# Antibody variants against a bacterial toxin-antitoxin toxin

The target is the toxin component of a bacterial toxin-antitoxin system: MEFEFDSNKSAINKTKHGIDFIEAQKLWTDVNRIEISARTEDEARFLVIAKIADKHWSGVITYRNDKIRIISVRRSRNEEVKIYES

The starting antibody, numbered sequentially along each chain: VH: QVQLVQSGGEVKKPGASVKVSCKASGYRIRIHEMSWVRQAPGQGLEWMGWIYPFFGKIKYAQKVQGRVSMTIDTHTSTANMELRSLRSDDTAVYYCAKAEALRVGGQAYITMGVWGQGTTVTVSS VL: DVVMTQSPLSLPVTLGQPASISCRSSQSLVDSQGNNQLSWFQQRPGQSPRRLIYKASNRSSGVPDRFSGSGSGTDFTLKISRVEAEDVGVYYCMQNLRSRYTFGGGTKVEIK

All structures here, like all gains, losses and neutral effects, are computed rather than measured.

## Variant 1

Isoleucine in place of heavy-chain Arg30 (CDR-H1), with arginine in place of heavy-chain Gly105 (CDR-H3), gives a predicted loss. Arg30 forms a salt bridge with the target's Glu79, which isoleucine cannot make, while Gly105 only grazes target Asp66. The variant has no reliable modelled pose, so the cause is unclear. The starting design remains the parent.

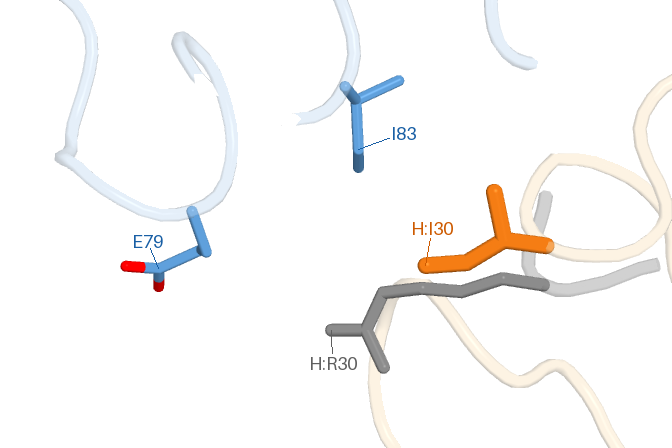
Isoleucine in place of heavy-chain Arg30 near target Glu79 and Ile83, with the old side chain gray, the new one orange and the target blue. Here and below, any dashes link polar atoms that lie close in one sampled model; the text follows the consensus of the predictions, so the two can differ.

## Variant 2

With lysine in place of heavy-chain Arg28 and threonine in place of heavy-chain Tyr52 (CDR-H2), predicted affinity is about unchanged. Lysine preserves the hydrogen bonds to the backbone of target Ile83 and Ser86. Threonine loses tyrosine's hold on target Ser37, perhaps offset by heavy-chain Phe55 reaching target Leu47. Neither replacement is kept.

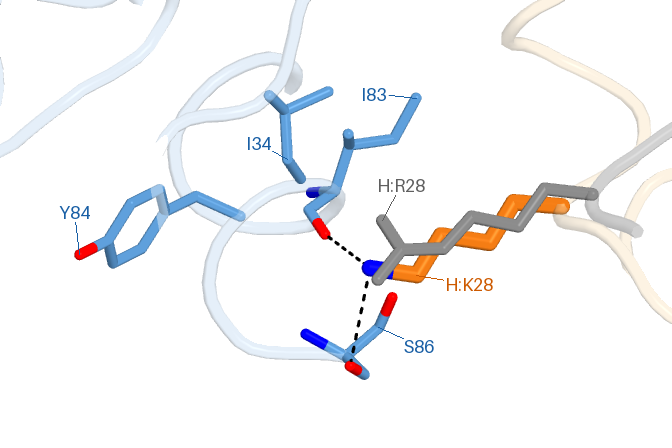
Lysine in place of heavy-chain Arg28, with target Ile83 and Ser86.

## Variant 3

Leucine in place of heavy-chain Ile31 and histidine in place of heavy-chain Tyr52 produce a large predicted gain. Leucine covers the same hydrophobic target residues, Ile36 and Ile83. Histidine retains the hydrogen bond to the target's Ser37 backbone with a smaller ring. A better fit is possible, but no new contact explains the gain. This becomes the parent.

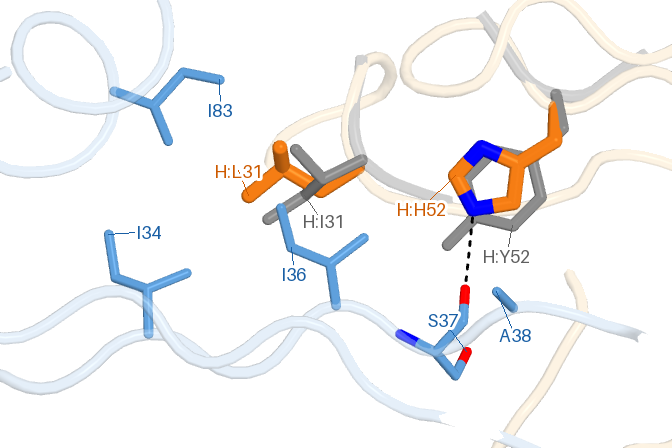
Leucine in place of heavy-chain Ile31 and histidine in place of heavy-chain Tyr52, with target Ile36, Ser37 and Ile83.

## Variant 4

Leucine in place of heavy-chain Gly106, plus lysine in place of light-chain Arg98 (CDR-L3), comes out far behind in the prediction. Gly106 hydrogen-bonds through its backbone to target Asp66, whereas Arg98 merely brushes target Glu41. Leucine may crowd that close backbone approach, though no dependable pose emerges to confirm it. The parent stands.

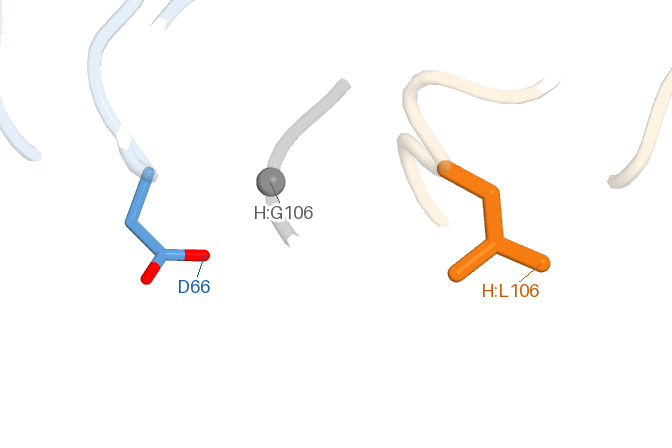
Leucine in place of heavy-chain Gly106 beside target Asp66, laid onto the parent's pose.

## Variant 5

Predicted affinity decreases sharply with tyrosine in place of heavy-chain Glu33 and isoleucine in place of heavy-chain Phe54. Glu33 pairs with the target's Arg39, and Phe54 lies across target Ile36, Leu47 and Ile83. Removing either the charge or the broad ring could matter, but the variant's pose is too uncertain to say. Both replacements are dropped.

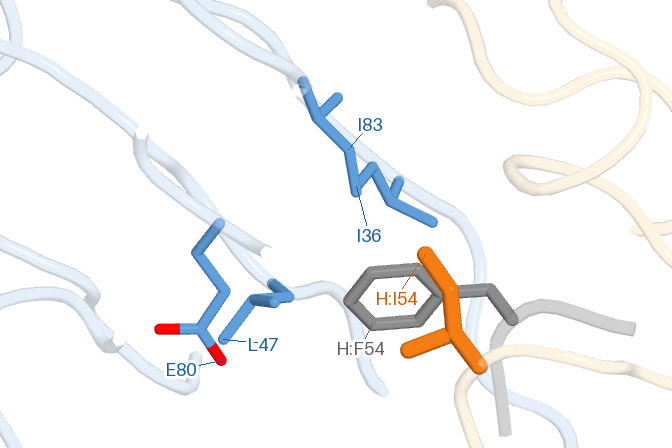
Isoleucine in place of heavy-chain Phe54, with target Ile36, Leu47 and Ile83.

## Variant 6

Glutamate in place of heavy-chain Ala99 and glycine in place of heavy-chain Gln107, both in CDR-H3, come out ahead in the prediction. Alanine has no lasting contact, while glutamate forms a salt bridge with target Arg39. Position 107 only skims target Tyr63 and Asn65 either way. Heavy-chain Lys59 also gains a salt bridge with target Glu41. Better charge pairing is a plausible cause, although glycine may contribute. Both replacements join the parent.

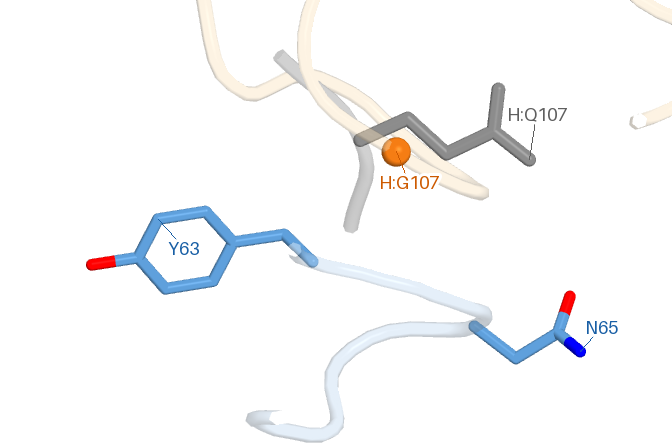
Glycine in place of heavy-chain Gln107, with target Tyr63 and Asn65.

## Variant 7

Isoleucine in place of both heavy-chain Arg30 and Leu31 makes little predicted difference. In this parent Arg30 rests against target Ile83 without a salt bridge, and isoleucine does likewise. Position 31 trades contact with target Ile34, Ile36 and Ile83 for backbone hydrogen bonds to target Ser37, apparently an even exchange. The parent is unchanged.

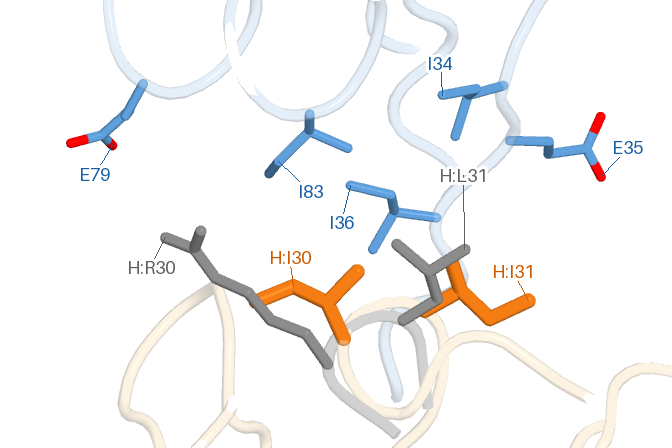
Isoleucine in place of heavy-chain Arg30 and Leu31, with target Ile34, Ile36 and Ile83.

## Variant 8

Aspartate in place of heavy-chain Leu31, together with alanine in place of heavy-chain Glu33, brings a large predicted loss. Aspartate bonds to target Ser37 through its backbone, but sets a charge against target Ile36 and loses Ile34 and Ile83. Alanine gives up glutamate's packing and hydrogen bond with target Arg39. Either could be costly, and neither is kept.

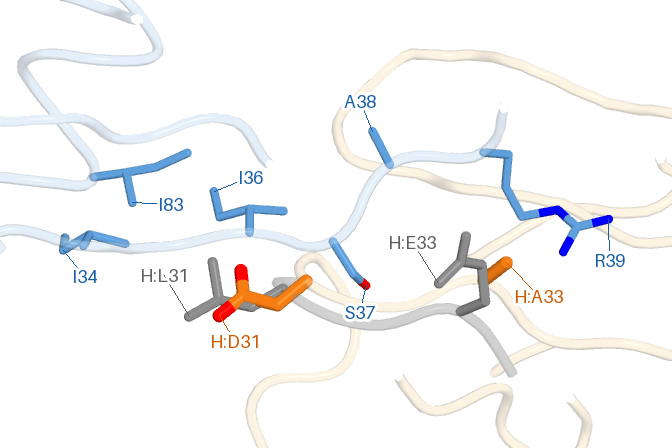
Aspartate in place of heavy-chain Leu31 and alanine in place of heavy-chain Glu33, with target Ile36, Ser37 and Arg39.

## Variant 9

The prediction stays about level with arginine in place of heavy-chain Leu31 and proline in place of heavy-chain Ala101. Arginine keeps contact with target Ile34, loses Ile36 and Ile83, and gains backbone hydrogen bonds to Ser37. Its long side chain may hold the charge clear of the hydrophobic surface. Proline retains target Phe46 and adds Ser37. The parent stays.

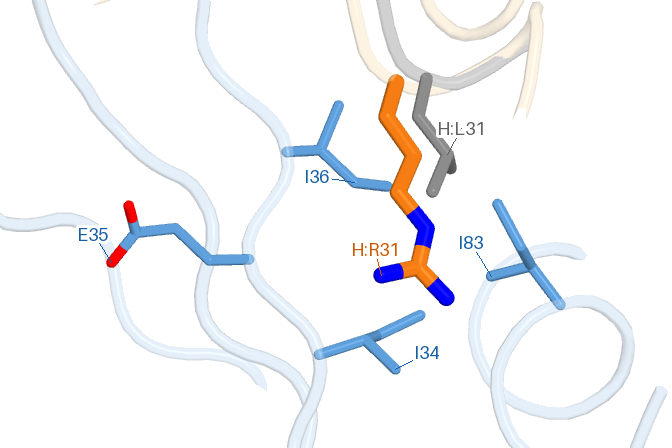
Arginine in place of heavy-chain Leu31, with target Ile34, Ile36 and Ile83.

## Variant 10

Tyrosine in place of heavy-chain Arg103 and tryptophan in place of light-chain Tyr101 decrease predicted affinity. At 103, a salt bridge with target Glu35 becomes a hydrogen bond and the bond to target Tyr63 disappears, though the ring lies against Tyr63 and Phe46. Tryptophan still touches target Arg39 but loses the hydrogen bond to it. Weaker polar pairing may be responsible, and both are discarded.

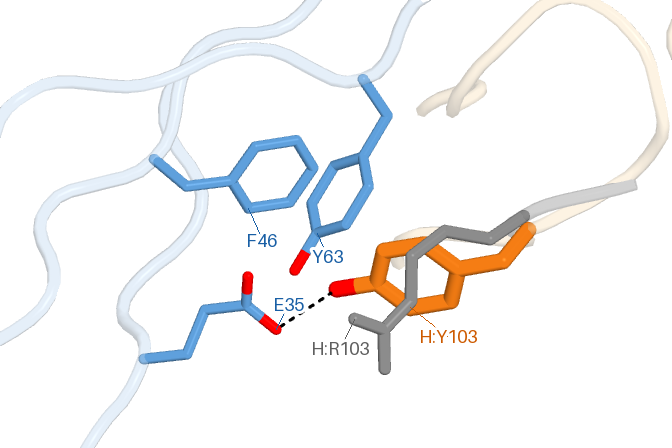
Tyrosine in place of heavy-chain Arg103, with target Glu35, Phe46 and Tyr63.

## Variant 11

Glycine in place of heavy-chain Phe55, with methionine in place of light-chain Ser99, falls behind in the prediction. Glycine leaves nothing where the ring meets target Ile36, Ala38 and Leu47. Methionine extends serine's contact with target Arg39 to Thr40 and Glu41, but this polar loop probably offers poor compensation for lost hydrophobic packing. The parent is retained.

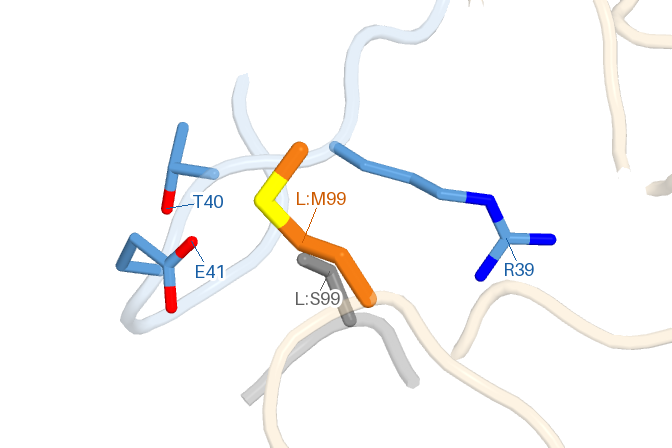
Methionine in place of light-chain Ser99, with target Arg39, Thr40 and Glu41.

## Variant 12

Predicted affinity increases with isoleucine in place of heavy-chain Arg30 and tyrosine in place of heavy-chain Phe54. Isoleucine maintains contact with target Ile83. Tyrosine keeps the ring against target Ile36, Leu47 and Ile83, reaches Glu79 and hydrogen-bonds to Glu80. Its hydroxyl seems suited to this border between hydrophobic and acidic surface, though it is not tested alone. Heavy-chain Leu31 and His32 also gain bonds to target Ser37. This is the new parent.

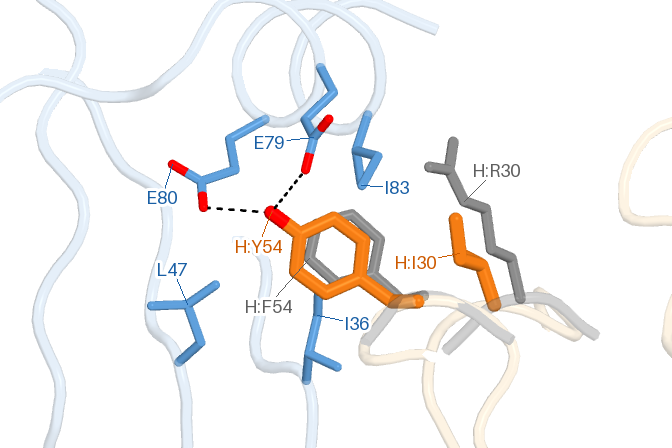
Tyrosine in place of heavy-chain Phe54 and isoleucine in place of heavy-chain Arg30, with target Leu47, Glu80 and Ile83.

## Variant 13

Leucine in place of heavy-chain Ile110 and glycine in place of light-chain Arg98 yield a predicted loss. Leucine holds on to target Arg39 and Ala44 but lets go of Ser37 and Ala38, suggesting that isoleucine's branching fits better. Glycine, replacing a marginal contact, adds a backbone hydrogen bond to target Arg39. Neither goes forward.

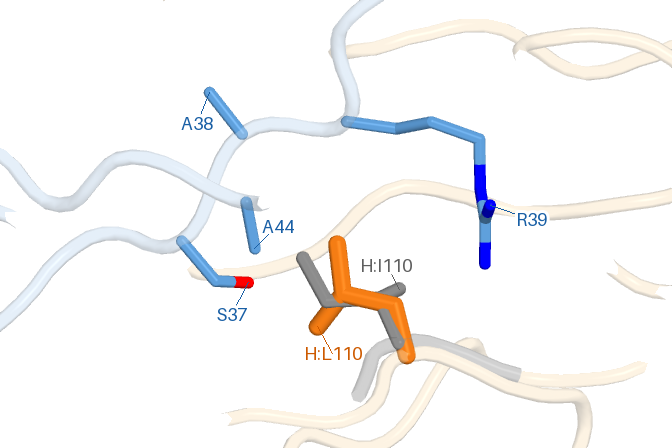
Leucine in place of heavy-chain Ile110, with target Ser37, Ala38, Arg39 and Ala44.

## Variant 14

With histidine in place of heavy-chain Leu31 and methionine in place of heavy-chain Arg103, predicted affinity decreases greatly. Histidine keeps the backbone bonds to target Ser37 but loses target Ile36. Methionine preserves contact with target Tyr63 and adds Phe46. Heavy-chain Glu33 also loses packing against target Ala38 and Arg39. CDR-H1 may be seated less well, but the contacts only partly explain so large a drop. The parent stands.

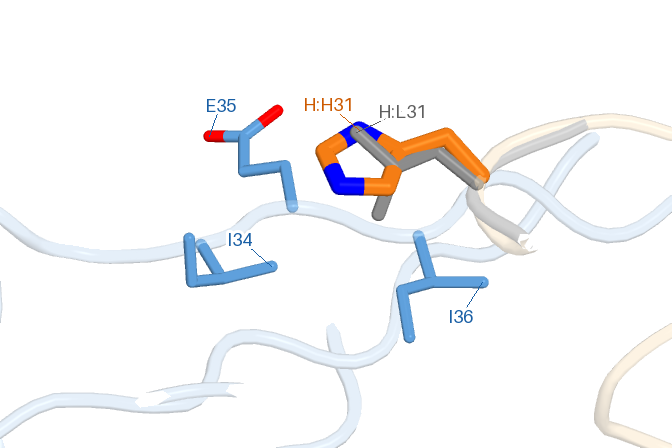
Histidine in place of heavy-chain Leu31, with target Ile34, Glu35 and Ile36.

## Variant 15

Tyrosine in place of both heavy-chain His32 and Arg103 is roughly neutral in the prediction. Position 32 exchanges a hydrogen bond with target Ser37 for packing. In this parent Arg103 only leans on target Tyr63, so tyrosine has no salt bridge to forfeit, and it adds target Phe46 and a bond to Glu35. The effects may cancel, and the parent is unchanged.

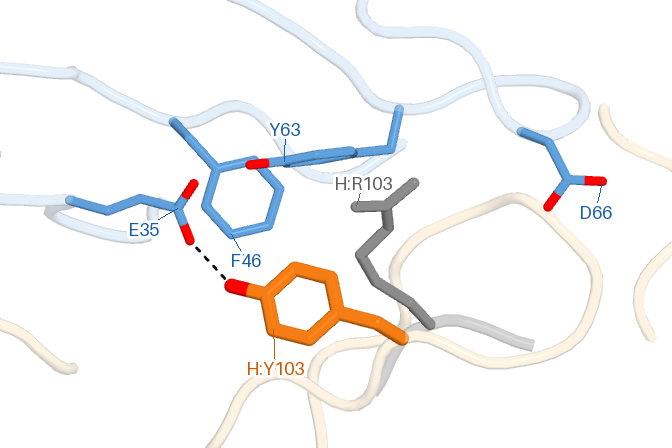
Tyrosine in place of heavy-chain Arg103, with target Glu35, Phe46 and Tyr63.

## Variant 16

A predicted loss follows from asparagine in place of heavy-chain His32 and serine in place of heavy-chain Phe55. Asparagine preserves the hydrogen bond to target Ser37, but serine abandons target Ile36, Ala38 and Leu47. As in variant 11, the missing ring is the likelier cause. Both are set aside.

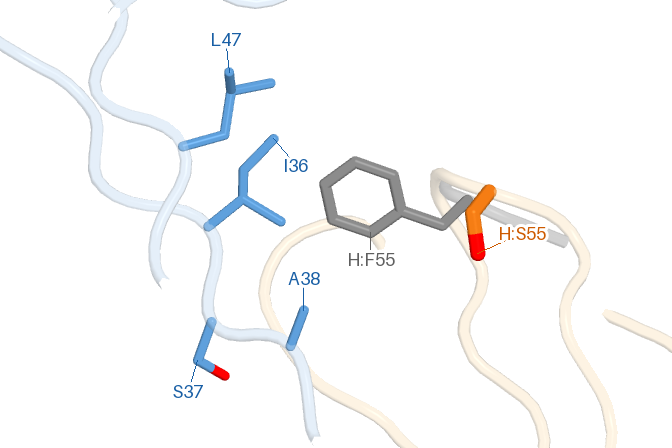
Serine in place of heavy-chain Phe55, with target Ile36, Ala38 and Leu47.

## Variant 17

Leucine in place of both heavy-chain Tyr54 and Lys57 comes out behind in the prediction. Leu54 still touches target Ile36 and Ile83, but loses Leu47, Glu79 and Glu80, hydrogen bond included. Position 57 goes from no stable contact to grazing target Arg39. Hydrophobicity alone seems insufficient at 54, and the parent stays.

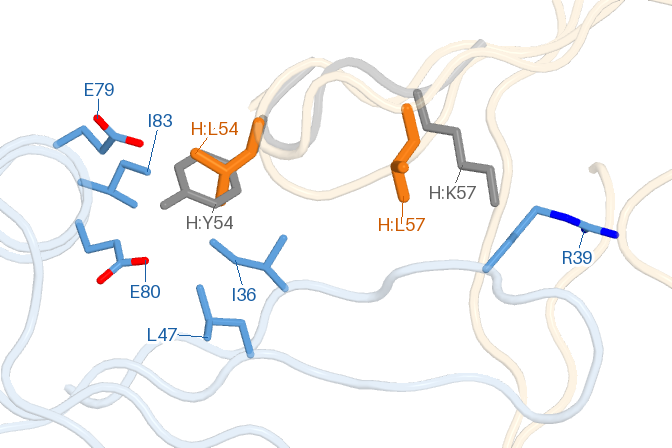
Leucine in place of heavy-chain Tyr54 and Lys57, with target Ile36, Arg39, Leu47 and Glu80.

## What this target wants from a binder

Variant 12 is the best overall, far ahead of the start in the prediction and with a confidently modelled interface. It carries heavy-chain Ile30, Leu31, His52, Tyr54, Glu99 and Gly107, with the light chain unchanged.

Its sequence: VH: QVQLVQSGGEVKKPGASVKVSCKASGYRIILHEMSWVRQAPGQGLEWMGWIHPYFGKIKYAQKVQGRVSMTIDTHTSTANMELRSLRSDDTAVYYCAKEEALRVGGGAYITMGVWGQGTTVTVSS VL: DVVMTQSPLSLPVTLGQPASISCRSSQSLVDSQGNNQLSWFQQRPGQSPRRLIYKASNRSSGVPDRFSGSGSGTDFTLKISRVEAEDVGVYYCMQNLRSRYTFGGGTKVEIK

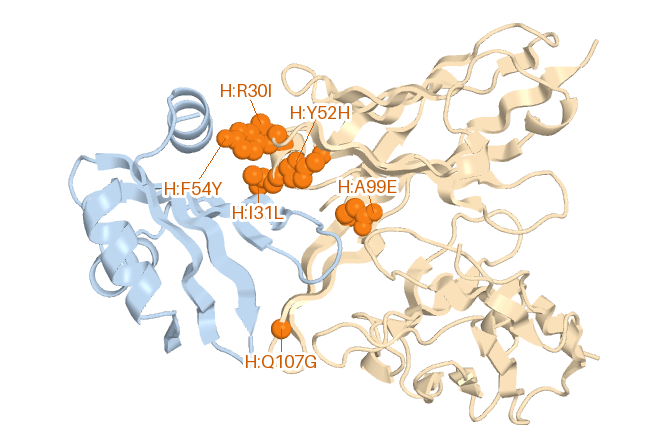
The final complex, with the target pale blue, the binder pale orange and side chains that differ from the start as orange spheres.

Every replacement comes paired with another, so individual preferences are inferences. Over the target's hydrophobic Ile36, Leu47 and Ile83, the predictions favor aromatic rings at heavy-chain 54 and 55, especially Tyr54, which also bonds to target Glu80. Heavy-chain Ile30 and Leu31 flank them, though 31 also tolerates isoleucine or arginine.

Around target Arg39, they favor acidic heavy-chain Glu33 and Glu99, packing from heavy-chain Trp50 and Ile110, and a hydrogen bond from light-chain Tyr101. Heavy-chain His32 and His52 bond to target Ser37, while heavy-chain Gly106 lies backbone to backbone with target Arg64 through Asp66.

In the heavy chain, the predictions argue against losing the rings at 54 or 55, replacing Glu33, putting aspartate or histidine at 31, and adding bulk at Gly105 or Gly106.